Nanobody variants against a DUF2283 domain-containing protein

The target is a DUF2283 domain-containing protein, and the binder is a nanobody. Both chains are numbered sequentially from the first residue shown.

Target sequence: MKVIYDSETDTLTVVFTDTPVAESDEDKPGVILDYDAAGNLVSLEILDASRRVGLPHGIEYQVIPSGVSL
Starting nanobody, the first parent sequence: QVKLEESGGGLVQAGGSLRLSCAASGRTEDIRSMGWFRQTPGKERELVAAIYLRIGVTHYADSVKGRFTISRDNAKSTVYLQMNSLKPEDTAVYYCAARLYFSDLRYWGPGTQVTVSS

Predicted starting complex, target first:
């Protein structure tokens, strides 16, 4: 998973997978969702990100292993 | 790789109009968005306008809203910047830029000079 903040455009991009994009949608203004051919979300982009999500001092990644299966 | 070439810059009187073009070549199917930045000597580049090629979503700097329009022709892999009601403050080198899907890199054209005389 890749998180990219571009300070020159104030955009935040989250890439979940590198599967080719087949369809994109802006269901809410300033939020662009990218889907593969099977309909899985592969990336998203948030415009005007500093006004929407706040600029993080860092990114916290946590895995909560609950009910871990084999 | 993506290669970008700008055209349409030049000298124009205040209140006039110019249309910039940026043609993309190479791996153009991988381009998420294209746009225009401008820079005056001694200052940082600033975003002017951007367009998302697949869905046509646009974004403008506040200083150009209502005067500039970005558009696309996906068949030609080209974006345009229609600049109306030009002001001397719009004088800058205008750079075309492209961002690919899944990349933190931005590709740049060589730039084209726009000069607005009073």
């Amino acid at each position: 998973m890749k998180v990219i903040y571009d300070s020159e455009t104030d955009t935040l991009t989250v890439v979940f997978t590198d599967t080719p994009v087949a369809e994109s949608d802006e269901d809410k203004p300033g939020v662009i969702l990218d889907y593969d051919a099977a309909g899985n979300l592969v990336s998203l982009e948030i415009l005007d990100a500093s006004r929407r999500v706040g600029l993080p001092h860092g990114i916290e990644y946590q895995v909560i292993p609950s009910g871990v299966s084999l | 790789q993506v290669k970008l070439e700008e055209s349409g810059g030049g000298l124009v009187q205040a209140g006039g109009s110019l249309r910039l073009s940026c043609a993309a070549s190479g791996r153009t199917e991988d381009i998420r968005s294209m746009g225009w930045f401008r820079q005056t000597p001694g200052k940082e580049r600033e975003l002017v306008a951007a367009i998302y090629l697949r869905i046509g979503v646009t974004h403008y700097a506040d200083s150009v809203k209502g005067r500039f329009t970005i558009s696309r022709d996906n068949a030609k892999s080209t974006v345009y910047l229609q600049m109306n009601s030009l002001k001397p403050e719009d004088t800058a080198v205008y750079y075309c830029a492209a961002r690919l899907y899944f990349s933190d890199l931005r590709y740049w054209g060589p730039g084209t000079q726009v000069t607005v005389s009073s």

All structures here are computed models, and every verdict on binding comes from a predicted interface score, not from a measurement.

1. The first variant carries one mutation, Phe102Lys, in CDR3. In the parent sequence, the Phe102 side chain lies against target residues Val15, Asp18, Thr19, Val21 and Val42, while its backbone hydrogen-bonds to target Lys2. The mutation is predicted to be neutral, so the parent sequence stays as it is. Lys102 keeps the backbone bond to Lys2 and the contacts with Val15, Asp18 and Val42, and its side chain hydrogen-bonds to the backbone of Asp18 and Thr19. These new polar contacts probably make up for the lost aromatic surface.

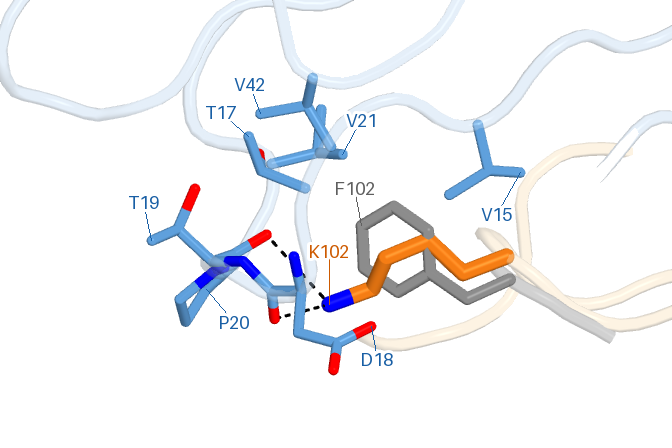
Phe102Lys beside target residues Val15, Asp18, Thr19, Val21 and Val42, with the old side chain in gray, the new one in orange and the target in blue. Throughout, dashed lines are the polar contacts of just the one model drawn; the text counts only contacts that most of the models share.

2. Two CDR3 mutations come together: Arg99Lys and Phe102Ile. Arg99 forms a salt bridge with target Glu45 and a hydrogen bond with Thr13; Phe102 makes the contacts described above. Together they are predicted to be neutral, and the parent sequence is kept. Lys99 forms salt bridges with Asp6 and Glu45 and a hydrogen bond with Thr11, whereas Ile102 touches only Val15 and Asp18. Binder Arg106 also loses its packing against Glu8. A likely reading is that the positive charge retained at position 99 helps offset the smaller contact at 102, though the pair cannot be separated.

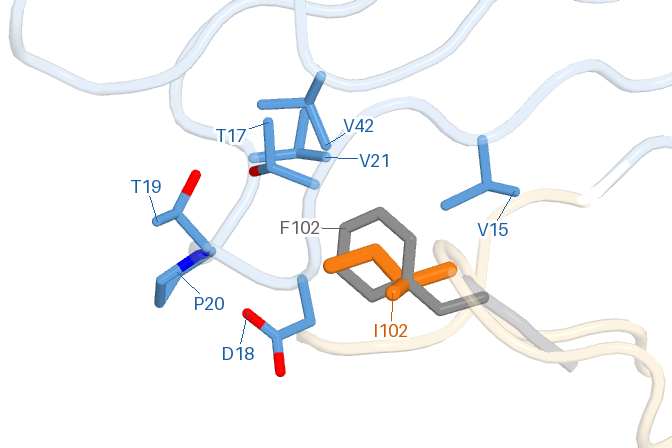
Phe102Ile beside target residues Val15, Asp18, Thr19, Val21 and Val42.

3. The next variant tests Arg54Leu in CDR2. The Arg54 side chain hydrogen-bonds to the backbone of target Val21 and Ala22 and rests against Val21, Glu23 and Ser24. No real change in binding is predicted: the mutation is neutral and is not carried forward. Leu54 cannot make those hydrogen bonds, but it still lies against Glu23 and Ser24. The arginine's polar contacts therefore seem to add little overall in this model.

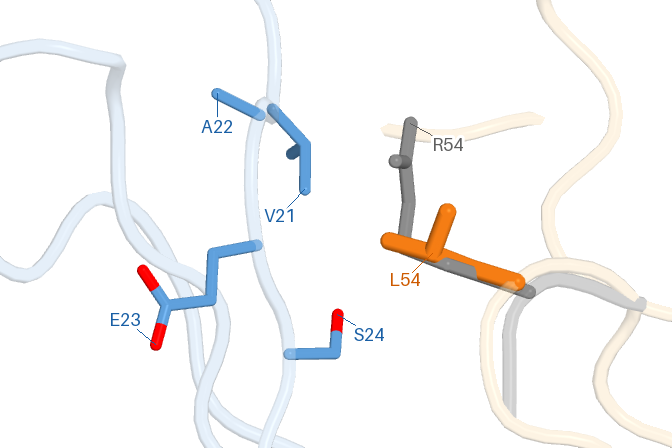
Arg54Leu beside target residues Val21, Ala22, Glu23 and Ser24.

4. Arg106Lys changes one basic residue for another in CDR3. Arg106 forms salt bridges with target Asp6 and Glu8 and also packs against Glu8. The mutation is predicted to be strongly beneficial, and the variant becomes the new parent sequence. Lys106 has the same listed contacts as the arginine it replaces. Elsewhere, binder Arg99 gains a hydrogen bond with target Thr11, and binder Tyr101 comes to rest against Asp34. Positive charge clearly suits this acidic spot, but the contacts do not explain why lysine should do so much better than arginine.

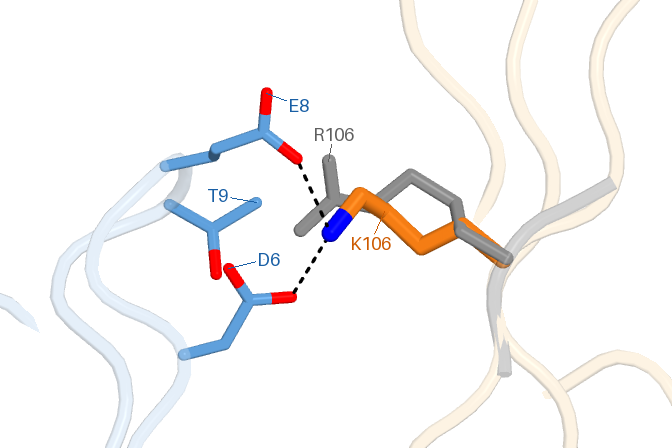
Arg106Lys beside target residues Asp6, Glu8 and Thr9.

5. This variant combines His59Asp in CDR2 with Arg99Asn in CDR3. His59 has only a slight contact with target Asp48. Arg99 now forms salt bridges with Asp6 and Glu45 and a hydrogen bond with Thr11. The pair is predicted to weaken binding, so the parent sequence from trial 4 remains. Asp59 has a slight contact with Thr9, and Asn99 a slight one with Asp6. Binder Arg32 loses its salt bridge with Asp34 but now packs against Glu45, Tyr52 loses its hydrogen bond with Glu45, and Tyr101 leaves Asp34. Replacing a positive side chain with a neutral one beside target acids is a plausible cause, but Asp59 may contribute too.

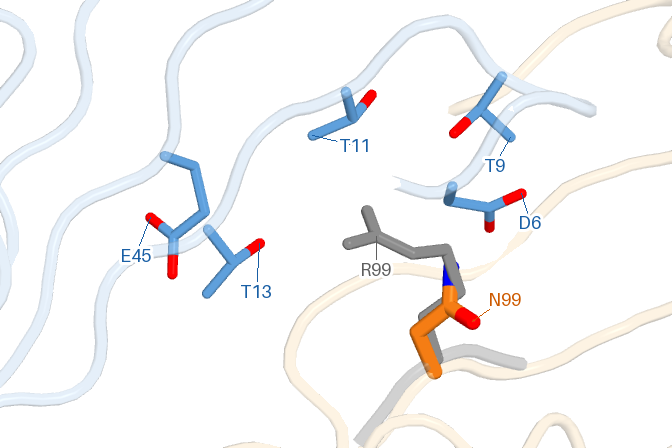
Arg99Asn beside target residues Asp6, Thr9, Thr11, Thr13 and Glu45.

6. Tyr52Asp is a single mutation in CDR2. Tyr52 lies against target Ile32, Glu45 and Leu47 and hydrogen-bonds to Glu45. The variant is predicted to be deleterious, and the parent sequence does not change. Asp52 brings a negative charge close to the negative Glu45, and no favorable contact replaces those of the tyrosine. Binder Arg32 gains packing against Glu45 and Arg99 against Thr9, while Tyr101 loses Asp34 and Asp104 loses Ile4. Charge repulsion, together with the loss of the aromatic ring, probably accounts for the result.

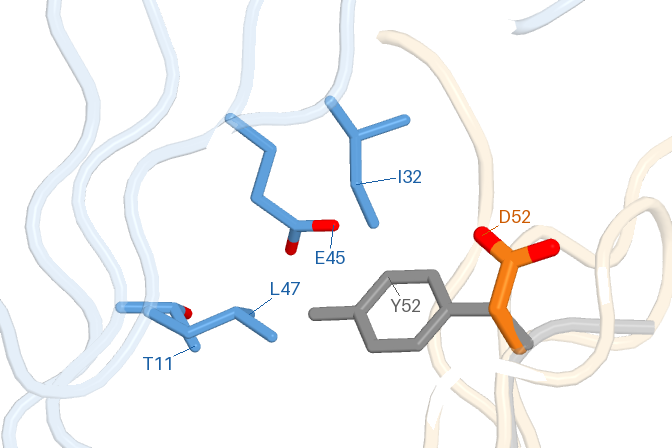
Tyr52Asp beside target residues Thr11, Ile32, Glu45 and Leu47.

7. Two CDR3 mutations follow: Arg99Ser and Lys106Arg, the second restoring the starting residue. Arg99 bridges target Asp6 and Glu45 and hydrogen-bonds to Thr11; Lys106 bridges Asp6 and Glu8 and packs against Glu8. Binding is predicted to weaken, and the parent sequence stands. Ser99 makes no lasting contact with the target, while Arg106 keeps both salt bridges. Binder Arg32 exchanges its salt bridge with Asp34 for packing against Glu45, and Tyr101 loses Asp34. Serine is too short and uncharged to replace the arginine, but undoing the favorable lysine may matter as much.

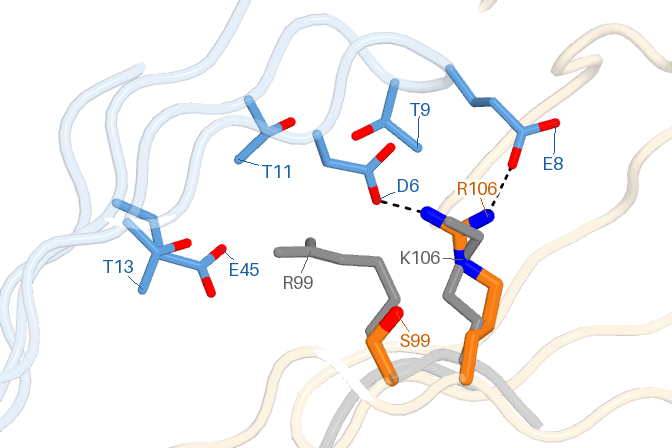
Arg99Ser and Lys106Arg beside target residues Asp6, Glu8, Thr11, Thr13 and Glu45.

8. Tyr52His in CDR2 is paired with Phe102Met in CDR3. Tyr52 contacts target Ile32, Glu45 and Leu47, with a hydrogen bond to Glu45; Phe102 covers Val15, Asp18, Thr19, Val21 and Val42 and bonds to Lys2 through its backbone. This variant is predicted to be deleterious and is set aside. His52 keeps only Ile32, and Met102 keeps only the backbone bond to Lys2. Binder Ile55 gains contacts with Asp25 and Glu26, while Tyr101 loses Asp34. Less contact at both mutated sites is the likely reason, with no way to divide the blame.

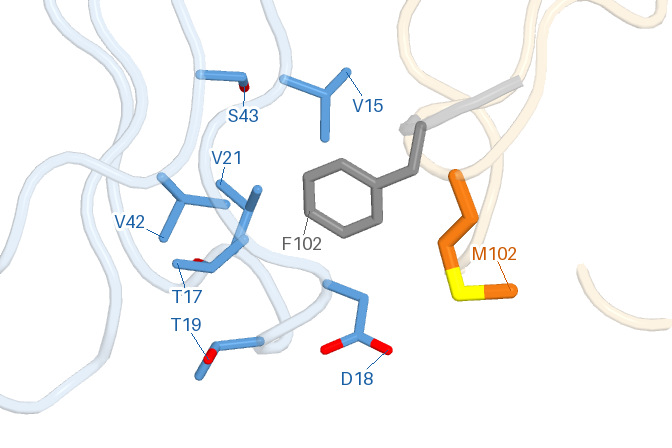
Phe102Met beside target residues Val15, Asp18, Thr19, Val21 and Val42.

9. Ile55Lys in CDR2 is combined with Phe102Gly in CDR3. Ile55 lies against target Ser24 and Ile32, and Phe102 holds the same broad patch as before. The two mutations are predicted to weaken binding, leaving the parent sequence in place. Lys55 gains a salt bridge with Asp25 and keeps Ser24, but it loses Ile32. Gly102, with no side chain, has only slight contact with Lys2 and Val15. Binder Arg99 also loses its salt bridge with Asp6. The new salt bridge apparently cannot repay the lost nonpolar contact.

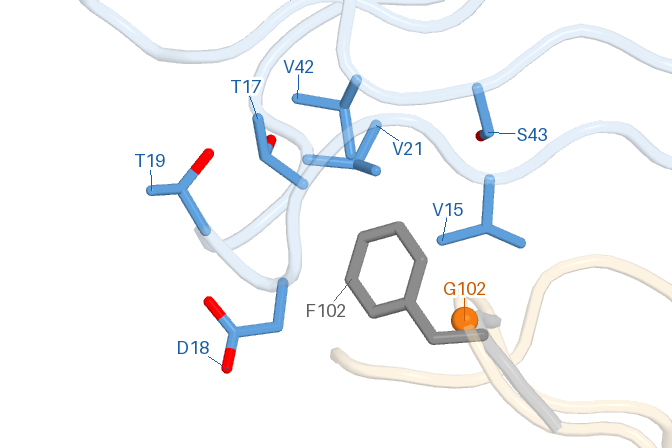
Phe102Gly beside target residues Val15, Asp18, Thr19, Val21 and Val42.

10. Arg54Leu returns, now in the parent sequence that carries Lys106. Here the Arg54 side chain hydrogen-bonds to the backbone of target Val21 and Ala22 and packs against Val21, Ala22 and Ser24. Again the mutation is predicted to be neutral, and it is not adopted. Leu54 rests against Glu23 and Ser24, while binder Tyr101 loses its contact with Asp34. As before, leucine's packing seems enough to offset the missing hydrogen bonds.

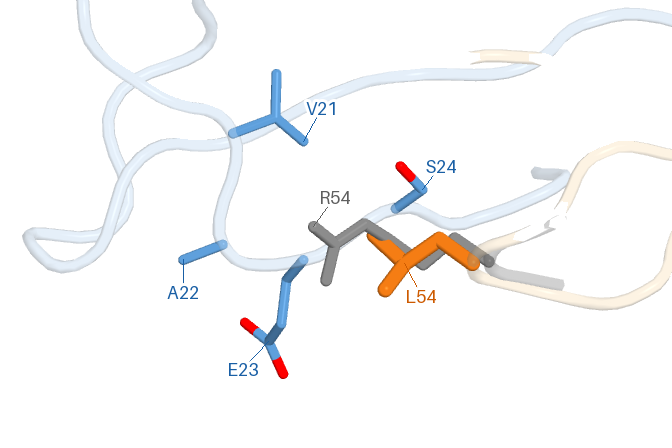
Arg54Leu, in the parent sequence with Lys106, beside target residues Val21, Ala22, Glu23 and Ser24.

11. Two CDR2 mutations are made at once: Ile55Val and His59Gln. Ile55 packs against target Ser24 and Ile32; His59 has only its slight contact with Asp48. The combination is predicted to be beneficial, and both mutations enter the new parent sequence alongside Lys106. Val55 keeps Ser24 and Ile32 and adds Asp25. The Gln59 side chain hydrogen-bonds to the backbone of Thr9 and lies against Leu47. Binder Tyr101 loses Asp34. Gln59 adds the more obvious new contacts, so it may contribute much of the gain, but neither mutation is tested alone.

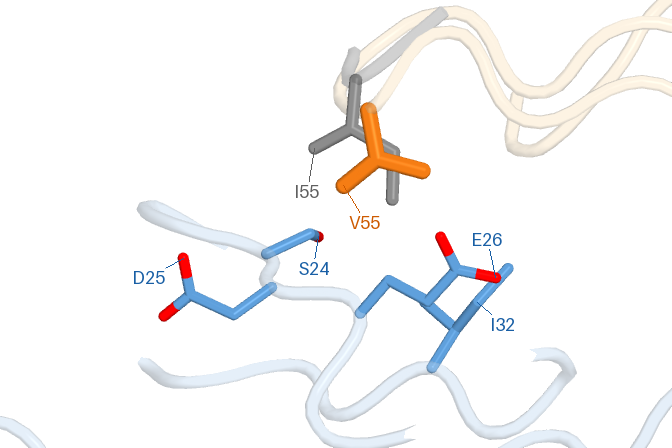
Ile55Val beside target residues Ser24, Asp25, Glu26 and Ile32.

12. Tyr101Phe removes a single hydroxyl group in CDR3. In the current parent sequence, Tyr101 rests against target Val21. The mutation is predicted to be neutral, so tyrosine stays. Phe101 keeps Val21 and adds Asp34, while binder Arg54 loses its packing against Ala22. The tyrosine hydroxyl has no listed hydrogen bond to the target, which fits the small effect of losing it.

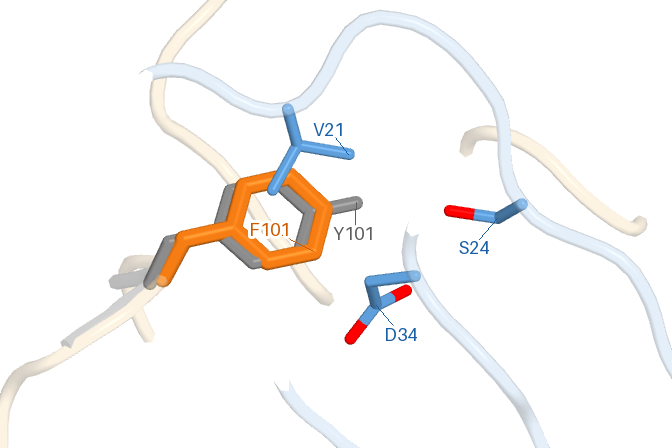
Tyr101Phe beside target residues Val21, Ser24 and Asp34.

13. Arg54Leu is examined a third time, now with Val55, Gln59 and Lys106 present. Arg54 again hydrogen-bonds through its side chain to the backbone of target Val21 and Ala22 and packs against Val21, Ala22 and Ser24. The prediction is neutral once more, and the parent sequence is retained. Leu54 settles against Glu23 and Ser24. Across three backgrounds, the model appears to tolerate either a charged or a nonpolar side chain here.

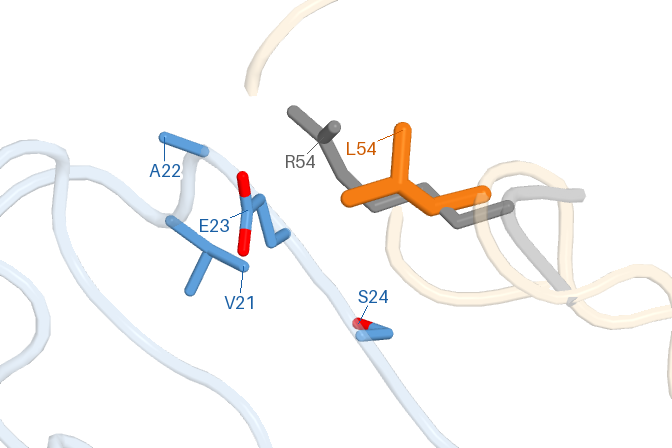
Arg54Leu, in the parent sequence with Val55, Gln59 and Lys106, beside target residues Val21, Ala22, Glu23 and Ser24.

14. Neighboring CDR3 residues change together: Tyr101Arg and Phe102Tyr. Tyr101 touches target Val21, and Phe102 packs against Val15, Asp18, Thr19, Val21 and Val42. The pair is predicted to be deleterious and goes no further. Arg101 hydrogen-bonds to the backbone of Thr19 and to Ser43, and packs against Val21 and Ser43. Tyr102 bonds to Lys2 through its backbone and to the backbone of Asp18 through its side chain, but packs only against Val15 and Asp18. Binder Arg32 gains Glu45, and Arg54 loses Ala22. The added polar contacts evidently do not compensate for the reduced nonpolar packing at 102.

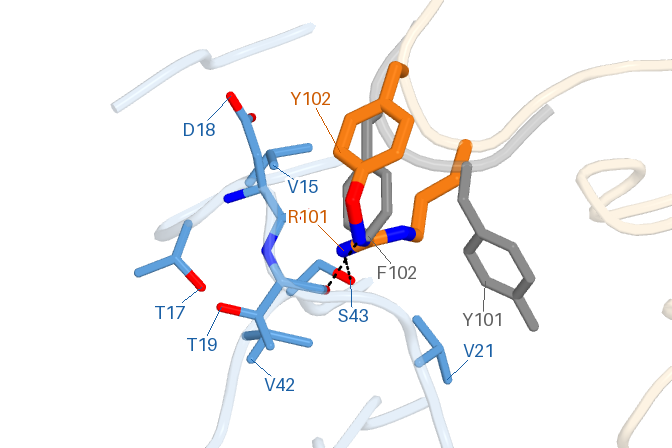
Tyr101Arg and Phe102Tyr beside target residues Val15, Asp18, Thr19, Val21, Val42 and Ser43.

15. Arg32Ile in CDR1 joins Phe102Leu in CDR3. Arg32 forms salt bridges with target Asp34 and Glu45; Phe102 covers its usual patch. The variant is predicted to weaken binding, and the parent sequence remains. Ile32 only packs against Glu45, while Leu102 keeps Val15 and Asp18 and regains the backbone bond to Lys2. Binder Gln59 gains a hydrogen bond with Thr11 and Arg99 one with Thr13, but Arg99 loses its salt bridges with Asp6 and Glu45, and Tyr52 loses its bond with Glu45. Loss of charge pairing is the likeliest cause, though Leu102 may share it.

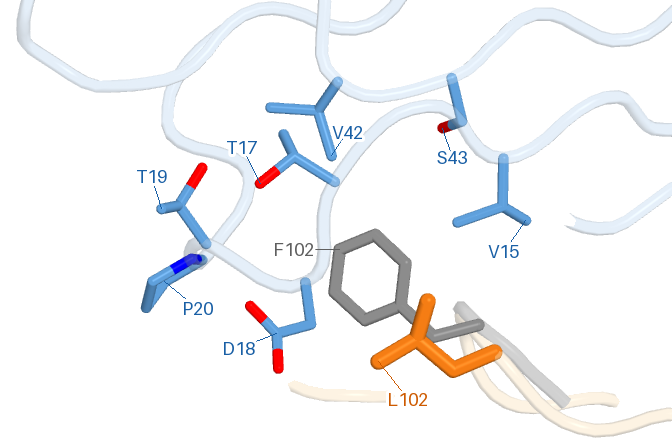
Phe102Leu beside target residues Val15, Asp18, Thr19 and Val42.

16. The last variant has one mutation, Arg99Gly, in CDR3. Arg99 forms salt bridges with target Asp6 and Glu45. The change is predicted to be strongly deleterious, and the parent sequence is unchanged. The model does not settle on a reliable placement for Gly99, so its contacts cannot be read. Glycine has neither charge nor side chain to offer the two acids, which probably explains the large loss.

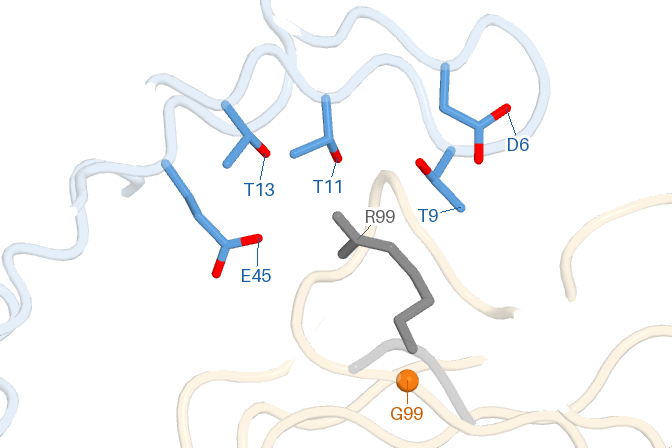
Arg99Gly beside target residues Asp6, Thr9, Thr11, Thr13 and Glu45.

The overall best is the parent sequence set in trial 11, which differs from the start by Ile55Val, His59Gln and Arg106Lys. It is predicted to bind far more strongly than the starting nanobody, although the modelled interface is only moderately confident.

Final nanobody: QVKLEESGGGLVQAGGSLRLSCAASGRTEDIRSMGWFRQTPGKERELVAAIYLRVGVTQYADSVKGRFTISRDNAKSTVYLQMNSLKPEDTAVYYCAARLYFSDLKYWGPGTQVTVSS

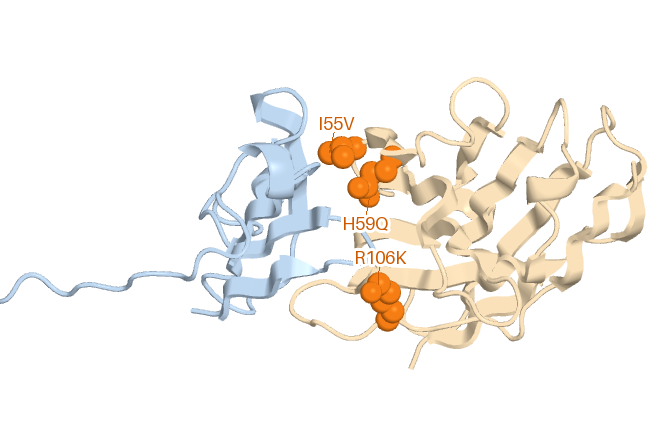
The whole final complex, with the target in pale blue, the nanobody in pale orange and the three changed side chains as orange spheres.

What this target wants from a binder

The predictions favor positive side chains facing the target's acids. Position 99 shows this best: glycine alone is strongly deleterious, the variants with asparagine or serine also do worse, and lysine is tolerated alongside Ile102. At 106, lysine is clearly preferred to arginine, for reasons the contacts do not reveal. Arg32, which pairs with Asp34 and Glu45, looks worth keeping, though its only test also changes Phe102.

At 52, the predictions favor tyrosine, which combines packing on Ile32 and Leu47 with a hydrogen bond to Glu45. Aspartate there is best avoided, and histidine does worse in a paired variant. At 55, a small nonpolar residue such as valine suits the contact with Ile32, and at 59 glutamine can reach Thr9 and Leu47; their benefit is known only in combination.

Phe102 fills a mostly nonpolar patch around Val15, Val21 and Val42, but it is not proven essential: lysine alone is neutral, and the poorer results with methionine, glycine, tyrosine and leucine all involve a second mutation. Position 54 accepts arginine or leucine, and 101 accepts tyrosine or phenylalanine, so neither swap offers a predicted gain. Above all, the predictions advise against placing negative charge near Glu45 or removing the positive charge that faces Asp6 and Glu45.